# Antibody substitutions at the surface of a Muldoonvirus protein

The target is a phage protein from Muldoonvirus, possibly a single domain of it. Its binding site spans short helices, strands and loops, and mixes hydrophobic side chains with hydroxyl and charged groups. The binder is an antibody Fv. All structures and outcomes here are computed; none comes from an experiment.

Target sequence: MSSKLNVRKFGIVKLKEMSDNAWLNIAGIDATSSTGIKLKKLEGQLIEDAVVFDEYDDGIYLDTWVDARALGAYCLPFSFFEVVSGEVE

Starting design: VH: EVQLVESGAEVKKPGASVKVSCKASGYTSTDVPMHWVRQAPGQRLEWMGWINFDDAFTKYSQKFQDRVTITRDTSASTAYMELSSLRSEDTAIYYCARDGDDDDDDDMSNNFFNMAYWGQGTLVTVSS VL: QSALTQPASVSGSPGQSITISCTGTSSDVLRDKDVSWFQQHPGKAPKLMLYDVSKRASGVSSRFSGSKSGNTASLTISGLQAEDEADYYCSSLAIRFELVFGGGTKLTVL

The predicted pose of the binder on its target:
């Protein structure tokens, strides 16, 4: 039995400027922490080769996340991004 | 030089919990991942999770998320991994590992799972 | 869950070059620049040899090189020496919340 992750890929996305409240309550990141400070430097920037995936816990959908090399070890909510360059397969 | 020193070997019964410590020294950055990885006898390495030592941000492997808790104590420069509801299959060497420092503090493009530094390993034996 | 496939063993004579492969089950598992290689001698902790597919960790001999083509990463050891006899593991990011290791390859130097 195989389990296939539903992923979408985009050539370019843009990280939006988000409020500190959005960072904390949607991304789970204190905007004043070292993690928050580093990630917020990417606001407004174009981010290449984004991979978008859904997170589940025990079959229950939790959120949709973006993974890209520019984000290091972190994923951010897809709602923090604008798609700039079309989806690829 | 970066050093990771783990706590001593443990012998546990099924159903118990174990908490392994990893004291870190010799580095300049605290915002890189500290990982826990285990290796059962003759088996592959298994990644269990990571913690950002600076702000306690954590992520866990799906396999272990219901039984593992990773924490840290900044005043002691020590990370901890606790695994509950132990079974005989949990007999393994448990390693802490830390990623190397970033090449550029202003750039998040670094590979955060390079695991450049490793503890000596902690043998946990689960037997009845 | 997706795994990284490595040969169980490889062997070579001193002075030869050998290559160890690491193949992901899908392109989403083995992305560019997310591959690391580790050497483990018996009774020892793993040692990082390569990261980002082809970058050598500090102090690692230039005899160790890495590459990736499609969904397969490769570790090549040239000028094989007896001290290279060890287990070798690849790792990659399957999805950000899940880091995976290959099954390991035992290298024997004959």
């Amino acid at each position: 039995m195989s389990s296939k992750l539903n992923v979408r890929k985009f050539g370019i996305v843009k990280l939006k400027e988000m409020s500190d409240n959005a960072w904390l309550n949607i991304a789970g990141i204190d905007a004043t922490s070292s993690t928050g400070i580093k990630l917020k430097k990417l606001e407004g920037q174009l981010i290449e080769d984004a991979v978008v995936f859904d997170e589940y816990d025990d079959g229950i959908y939790l959120d949709t996340w973006v993974d890209a090399r520019a984000l290091g070890a972190y994923c951010l909510p897809f709602s923090f991004f604008e798609v700039v360059s079309g989806e690829v397969e | 030089e970066v050093q990771l020193v783990e706590s001593g070997a443990e012998v546990k019964k099924p159903g118990a919990s174990v908490k392994v410590s990893c004291k870190a020294s010799g580095y300049t950055s605290t915002d890189v991942p500290m990982h826990w990885v285990r290796q059962a006898p003759g088996q592959r390495l298994e990644w269990m999770g990571w913690i950002n030592f600076d702000d306690a941000f954590t992520k866990y492997s799906q396999k272990f998320q219901d039984r593992v808790t990773i924490t840290r104590d900044t005043s002691a420069s020590t990370a901890y991994m606790e695994l509950s509801s132990l079974r005989s299959e949990d007999t393994a060497i448990y390693y802490c590992a830390r990623d190397g420092d970033d090449d550029d503090d202003d750039d998040m493009s670094n590979n955060f799972f390079n695991m450049a530094y490793w503890g000596q390993g902690t043998l946990v034996t689960v037997s009845s | 869950q997706s795994a990284l496939t490595q040969p169980a063993s490889v062997s070579g004579s001193p002075g030869q070059s050998i290559t160890i492969s690491c193949t992901g089950t899908s392109s989403d598992v083995l992305r560019d620049k997310d591959v690391s290689w580790f050497q483990q001698h018996p009774g020892k902790a793993p040692k990082l040899m390569l990261y980002d597919v082809s970058k050598r960790a500090s102090g690692v001999s230039s005899r160790f090189s890495g590459s990736k083509s499609g969904n397969t990463a490769s570790l090549t050891i040239s000028g094989l020496q007896a001290e290279d006899e060890a287990d070798y593991y690849c790792s990659s990011l399957a999805i950000r919340f899940e880091l995976v290791f290959g099954g390991g390859t035992k290298l024997t130097v004959l």

Numbering is sequential along each chain. Antibody residues are labelled heavy or light, and all others belong to the target. Each trial is compared with the baseline, the best design so far.

Initially, heavy CDR-H2 hydrogen-bonds to Ser33, Ser34 and Thr35, while heavy Met108 lies among Lys38, Leu39, Leu42, Leu71 and Tyr74. The light chain forms salt bridges with Asp67 and Arg69 and covers a hydrophobic patch around Phe53.

## CDR-L3 and the neighbouring loops

Trial 1 combines heavy D106N, heavy N111I and light F97T, and is predicted to be neutral. Heavy 106 loses its salt bridge with Lys41, and heavy Ile111 only grazes Lys38. Light 97 trades aromatic packing on Phe53, Trp65 and Cys75 for contact with Ala73 and Tyr74, including a hydrogen bond to the Ala73 backbone. A new salt bridge from light Arg96 to Glu55 may help offset the losses. The baseline is unchanged.

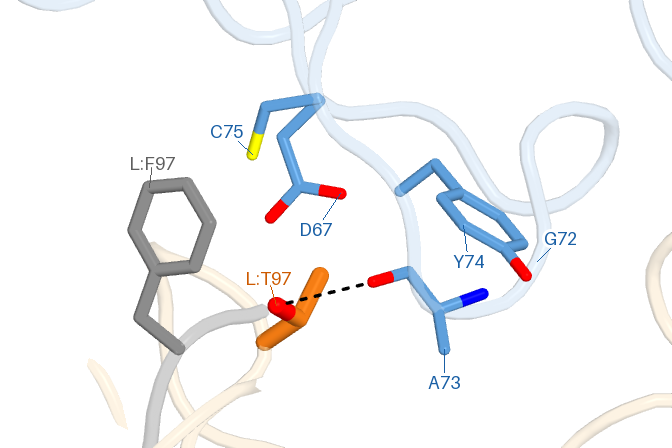
Light F97T near Ala73, Tyr74 and Cys75, with the old binder laid onto the new pose, the old side chain gray, the new one orange and target residues blue. These views use one predicted model apiece and draw its polar contacts as dashes; the text counts only contacts that most of the models share.

In trial 2, light D28R, D52N and I95V decrease predicted affinity. Neutral light Asn52 gives up the salt bridge with Arg69, and light 28 makes no lasting contact in either form. The pose shifts: light Val95 leaves Leu5 and Val7 for Glu55, Trp65 and Cys75, and heavy Trp50 comes off Ala73 and Tyr74. Either the lost charge pair or the displacement could be responsible.

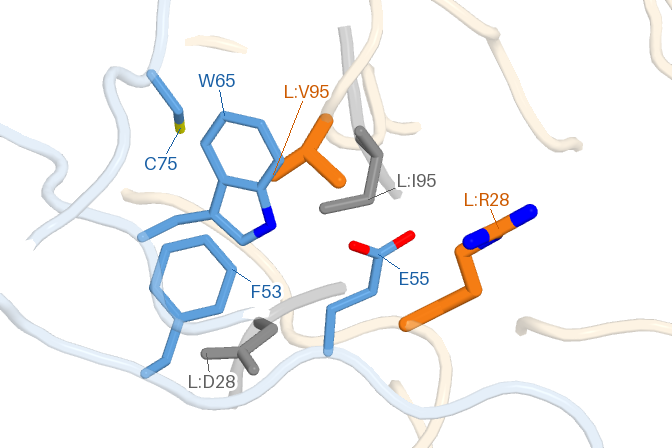
Light I95V and D28R with Phe53, Glu55, Trp65 and Cys75, the old binder laid onto the new pose.

Trial 3, heavy M108I with light F97G, is predicted to be beneficial and becomes the baseline. Heavy Ile108 keeps the methionine's packing except at Leu42. Light Gly97 sheds the ring contacts, but its backbone hydrogen-bonds to Asp67, and light Leu93 now reaches Ala73. Removing the side chain may let the loop settle against the target, although neither substitution is tested alone.

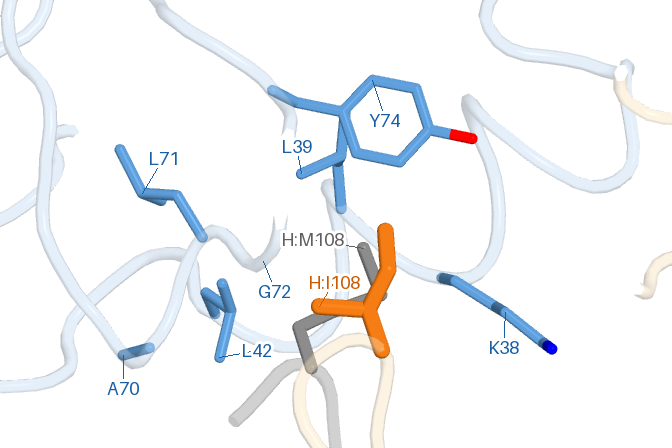
Heavy M108I among Lys38, Leu39, Leu42, Leu71 and Tyr74.

## The heavy loops and CDR-L1

With heavy A56G and F57M, trial 4 is predicted to bind worse. Heavy 56 stays out of contact, while heavy Met57 adds Ile29 to the phenylalanine's packing on Tyr74. However, heavy Asp54 and Asp55 lose hydrogen bonds to Ser34, and heavy Asp55 also releases the Thr35 backbone. A more flexible loop may position these aspartates less well.

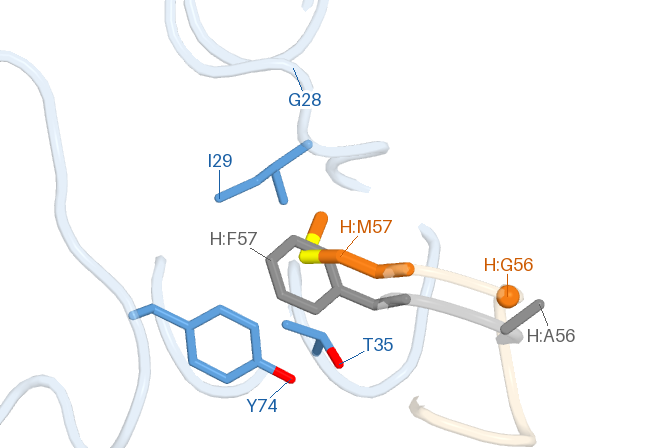
Heavy F57M and A56G beside Ile29, Thr35 and Tyr74.

Predicted affinity increases in trial 5, with heavy D105E, light D32G and light E98Q, and all three are carried forward. Backbone hydrogen bonds from heavy 105 to Lys38 and from light 32 to Arg69 fade to marginal contacts, and light 98 remains unengaged. The contacts do not explain this gain.

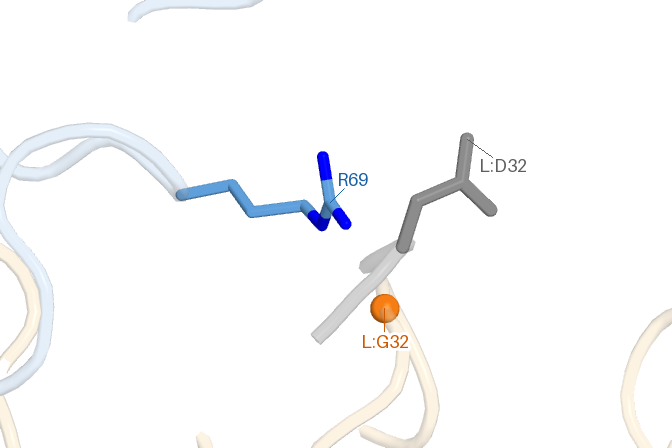
Light D32G beside Arg69.

Trial 6 pairs heavy N110V with light D28Y and is expected to reduce affinity. Previously unengaged, heavy 110 now packs among Lys38, Leu39, Leu42, Leu71 and Tyr74 and bonds to the Ala70 backbone. Light Tyr28 extends a faint Lys9 contact into packing on Leu5, Val7 and Lys9. Heavy Phe57 loses Ile29, but the added contacts otherwise leave the decline unexplained.

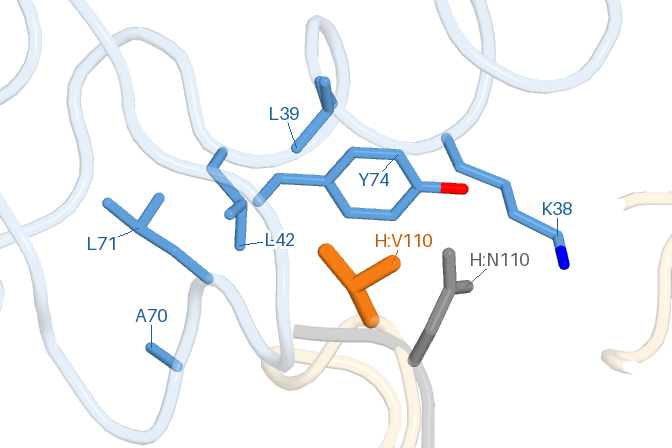
Heavy N110V among Lys38, Leu39, Leu42, Leu71 and Tyr74, the old binder laid onto the new pose.

## CDR-H2 and the loops around it

Heavy D54E and F112W, in trial 7, are predicted to be strongly deleterious. The longer heavy Glu54 rests on Ser34 without the aspartate's hydrogen bond, and heavy Trp112 contacts Gly72 instead of Ala73 and Tyr74. Both substitutions preserve chemical class while adding size, which suggests limited room at one or both positions.

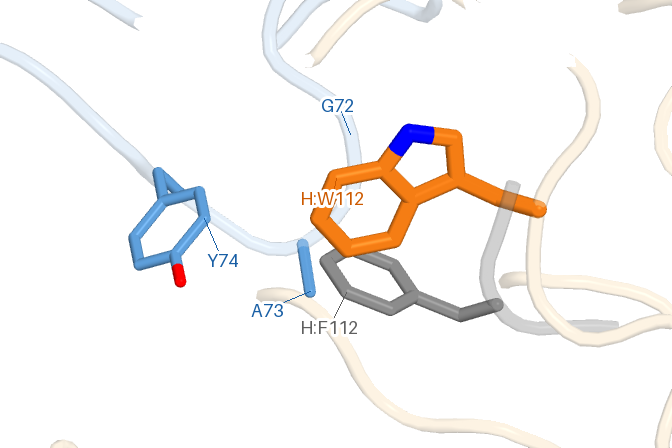
Heavy F112W near Gly72, Ala73 and Tyr74, the old binder laid onto the new pose.

Trial 8 introduces heavy D55H and light I95V, and predicted affinity decreases sharply. In the baseline, heavy Asp55 hydrogen-bonds to Ser33, Ser34 and Thr35, including the Thr35 backbone, and light Ile95 touches Val51. The variant cannot be placed reliably, so its contacts are unknown. Histidine plausibly substitutes poorly for a compact carboxylate, though light I95V may contribute.

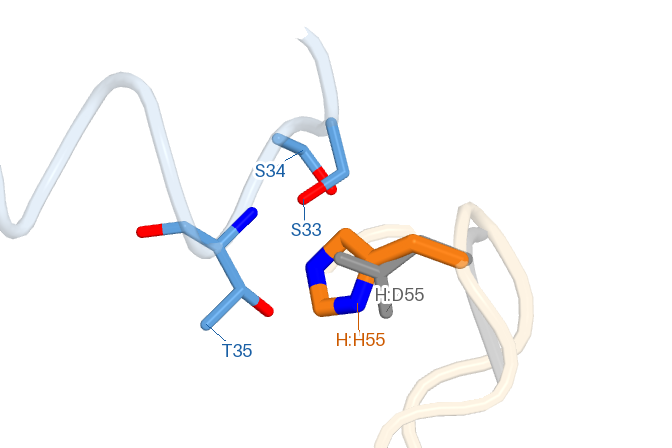
Heavy D55H with Ser33, Ser34 and Thr35, the variant laid onto the earlier design's pose.

The heavy D55S and light R96F variant of trial 9 is predicted to bind far worse. Heavy Ser55 retains none of the aspartate's contacts, and heavy Asp54 loses its bond to Ser34. Light Phe96 preserves the arginine's packing on Leu5 and Phe53 and its backbone bond to Asp67, adding Glu55 and Trp65. The lost polar network is therefore the likelier cause.

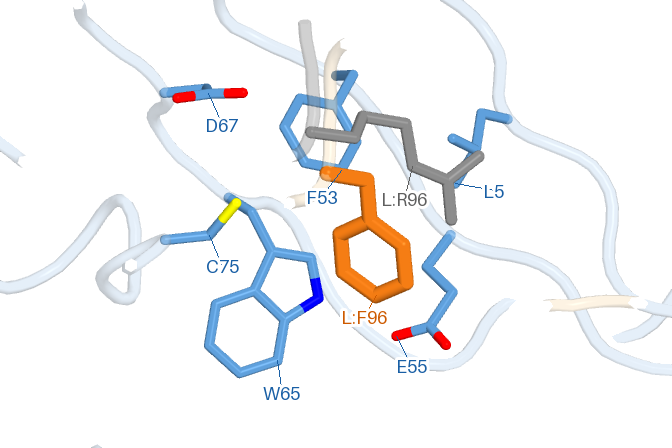
Light R96F with Leu5, Phe53, Glu55, Trp65 and Asp67.

In trial 10, heavy I108L and F113G are expected to enhance affinity, giving a new baseline. Heavy 108 moves its packing from Leu39 to Lys38 and Leu71, while heavy 113 makes no lasting contact before or after. Heavy Asp107 gains a salt bridge with Arg69, and heavy Asn52 a hydrogen bond to Ser34. Leucine's shape, glycine's freedom or both may seat CDR-H3 better.

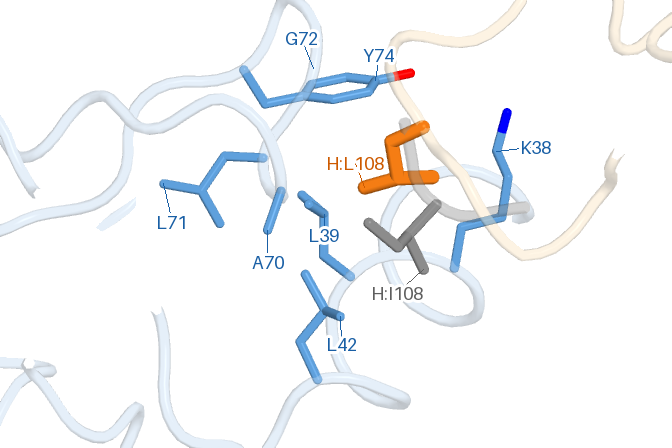
Heavy I108L among Lys38, Leu39 and Leu71.

Trial 11, heavy D55V with light S26T, brings a large decrease in predicted affinity. Valine's side chain cannot hydrogen-bond, and heavy Val55 merely brushes Asp30, Ser33 and Thr35. Heavy Asn52 loses Ser34, and heavy Phe57 loses Thr35. Since light 26 is unengaged either way, the evidence points toward heavy 55.

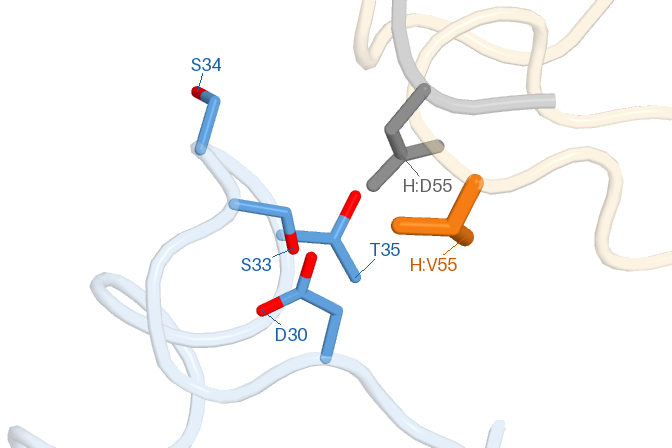
Heavy D55V near Asp30, Ser33, Ser34 and Thr35.

Heavy D54Y and D107N make up trial 12, which is predicted to bind much worse. Heavy Tyr54 packs on Ser34 in place of a hydrogen bond, as glutamate did, and heavy Asn107 forfeits the Arg69 salt bridge. Heavy Phe57 also leaves Ile29 and Thr35. Both aspartates may matter, but their effects cannot be separated.

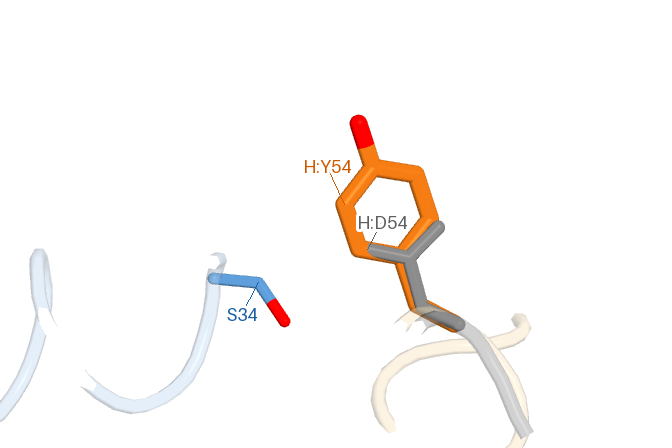
Heavy D54Y beside Ser34.

## The hydrophobic patches and their polar edges

For trial 13, light S27Q and R96I are predicted to be deleterious. Light 27 loses a faint contact with Lys9. Light Ile96 keeps the arginine's contacts with Leu5, Phe53 and Asp67 and adds Cys75. Removing positive charge near acidic Glu55 and Asp67 could be costly, but the contacts show no clear cause.

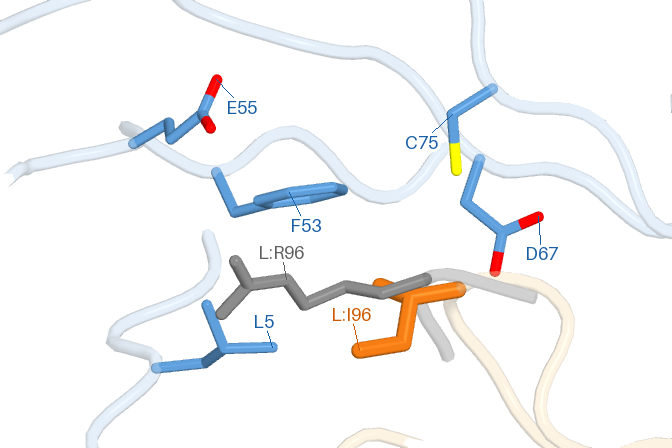
Light R96I with Leu5, Phe53, Glu55, Asp67 and Cys75.

Trial 14 combines heavy D55Q with light D28H and R31I and is expected to reduce affinity greatly. Heavy Gln55 packs on Asp30 and Ser33 and still hydrogen-bonds to Ser33, but no longer to Ser34 or Thr35. Light Ile31 loses the Asp67 salt bridge, and light His28 a marginal Leu5 contact. A longer, neutral amide apparently cannot reproduce the aspartate's network, and the lost salt bridge may compound this.

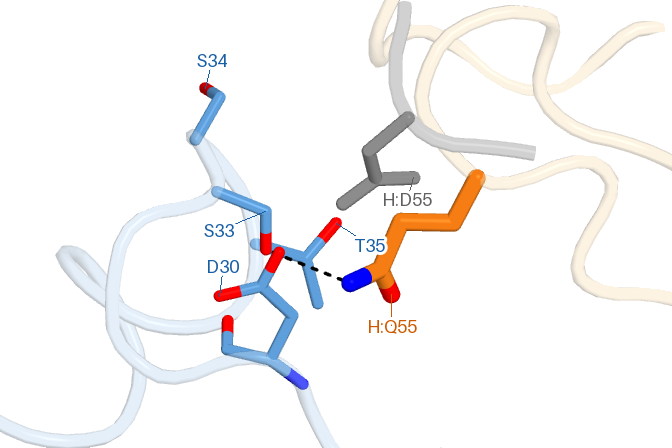
Heavy D55Q near Asp30, Ser33, Ser34 and Thr35.

Predicted affinity decreases steeply with heavy F57L, S109D and F112W in trial 15. Heavy Leu57 keeps Thr35 and Tyr74 but loses Ile29. Heavy 109 turns a faint Arg69 contact into a salt bridge while heavy Asp107 loses its own, so the pairing simply changes hands. Heavy Trp112 still packs on Ala73, yet its presence in trial 7 as well makes its bulk a suspect.

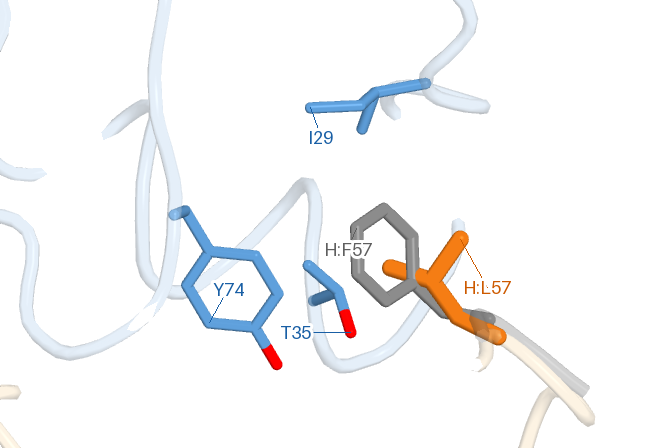
Heavy F57L beside Ile29, Thr35 and Tyr74.

Trial 16, light R31E with R96I, is predicted to bind worse. Charge reversal at light 31 removes the Asp67 salt bridge and may introduce repulsion. Light Ile96 retains Phe53 and the backbone bond to Asp67, exchanging Leu5 for Cys75. Given trial 13, light R96I may share the cost.

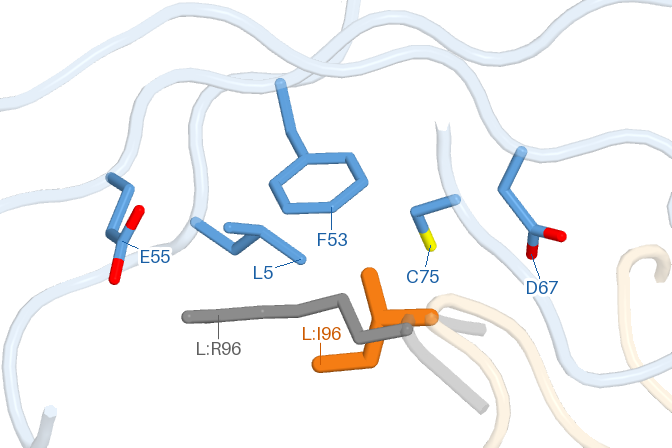
Light R96I near Leu5, Phe53, Asp67 and Cys75.

## What the target favors

The best design is that of trial 10, carrying heavy D105E, M108L and F113G and light D32G, F97G and E98Q. It is predicted to bind far better than the start, with moderate confidence in the modelled interface.

Final design: VH: EVQLVESGAEVKKPGASVKVSCKASGYTSTDVPMHWVRQAPGQRLEWMGWINFDDAFTKYSQKFQDRVTITRDTSASTAYMELSSLRSEDTAIYYCARDGDDDDEDDLSNNFGNMAYWGQGTLVTVSS VL: QSALTQPASVSGSPGQSITISCTGTSSDVLRGKDVSWFQQHPGKAPKLMLYDVSKRASGVSSRFSGSKSGNTASLTISGLQAEDEADYYCSSLAIRGQLVFGGGTKLTVL

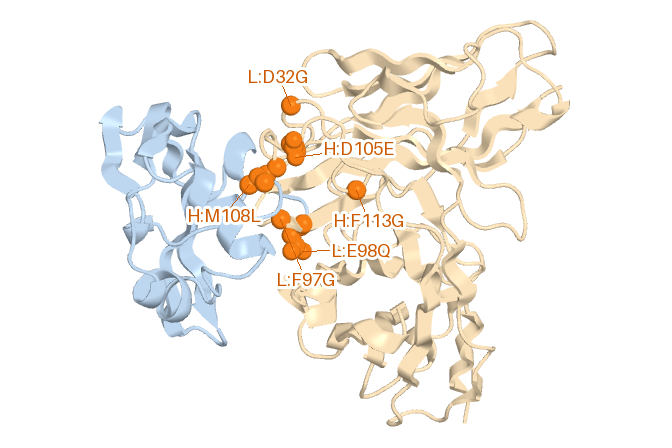
The final complex, with the target pale blue, the binder pale orange and side chains that differ from the start as orange spheres.

The predictions most consistently favor aspartate at heavy 55, facing Ser33, Ser34 and Thr35, supported by heavy Asp54 and Asn52. Every variant replacing either aspartate is predicted to bind far worse, although each carries other substitutions.

For packing, they favor phenylalanine at heavy 57 against Ile29, Thr35 and Tyr74, phenylalanine at heavy 112 against Ala73, and leucine at heavy 108 against Lys38 and Leu71. Light Ile95 and Arg96 cover Leu5 and Phe53, beside a glycine at light 97. Complementary charges complete the modelled interface: heavy Asp31 with Lys38, heavy Asp107 with Arg69, and light Arg31 with Asp67.

The predictions argue against lengthening or neutralizing the CDR-H2 aspartates, placing tryptophan at heavy 112, or removing the arginines at light 31 and 96. Extra hydrophobic contact does not by itself raise predicted affinity, least of all when the hydrogen bonds around Ser34 are lost.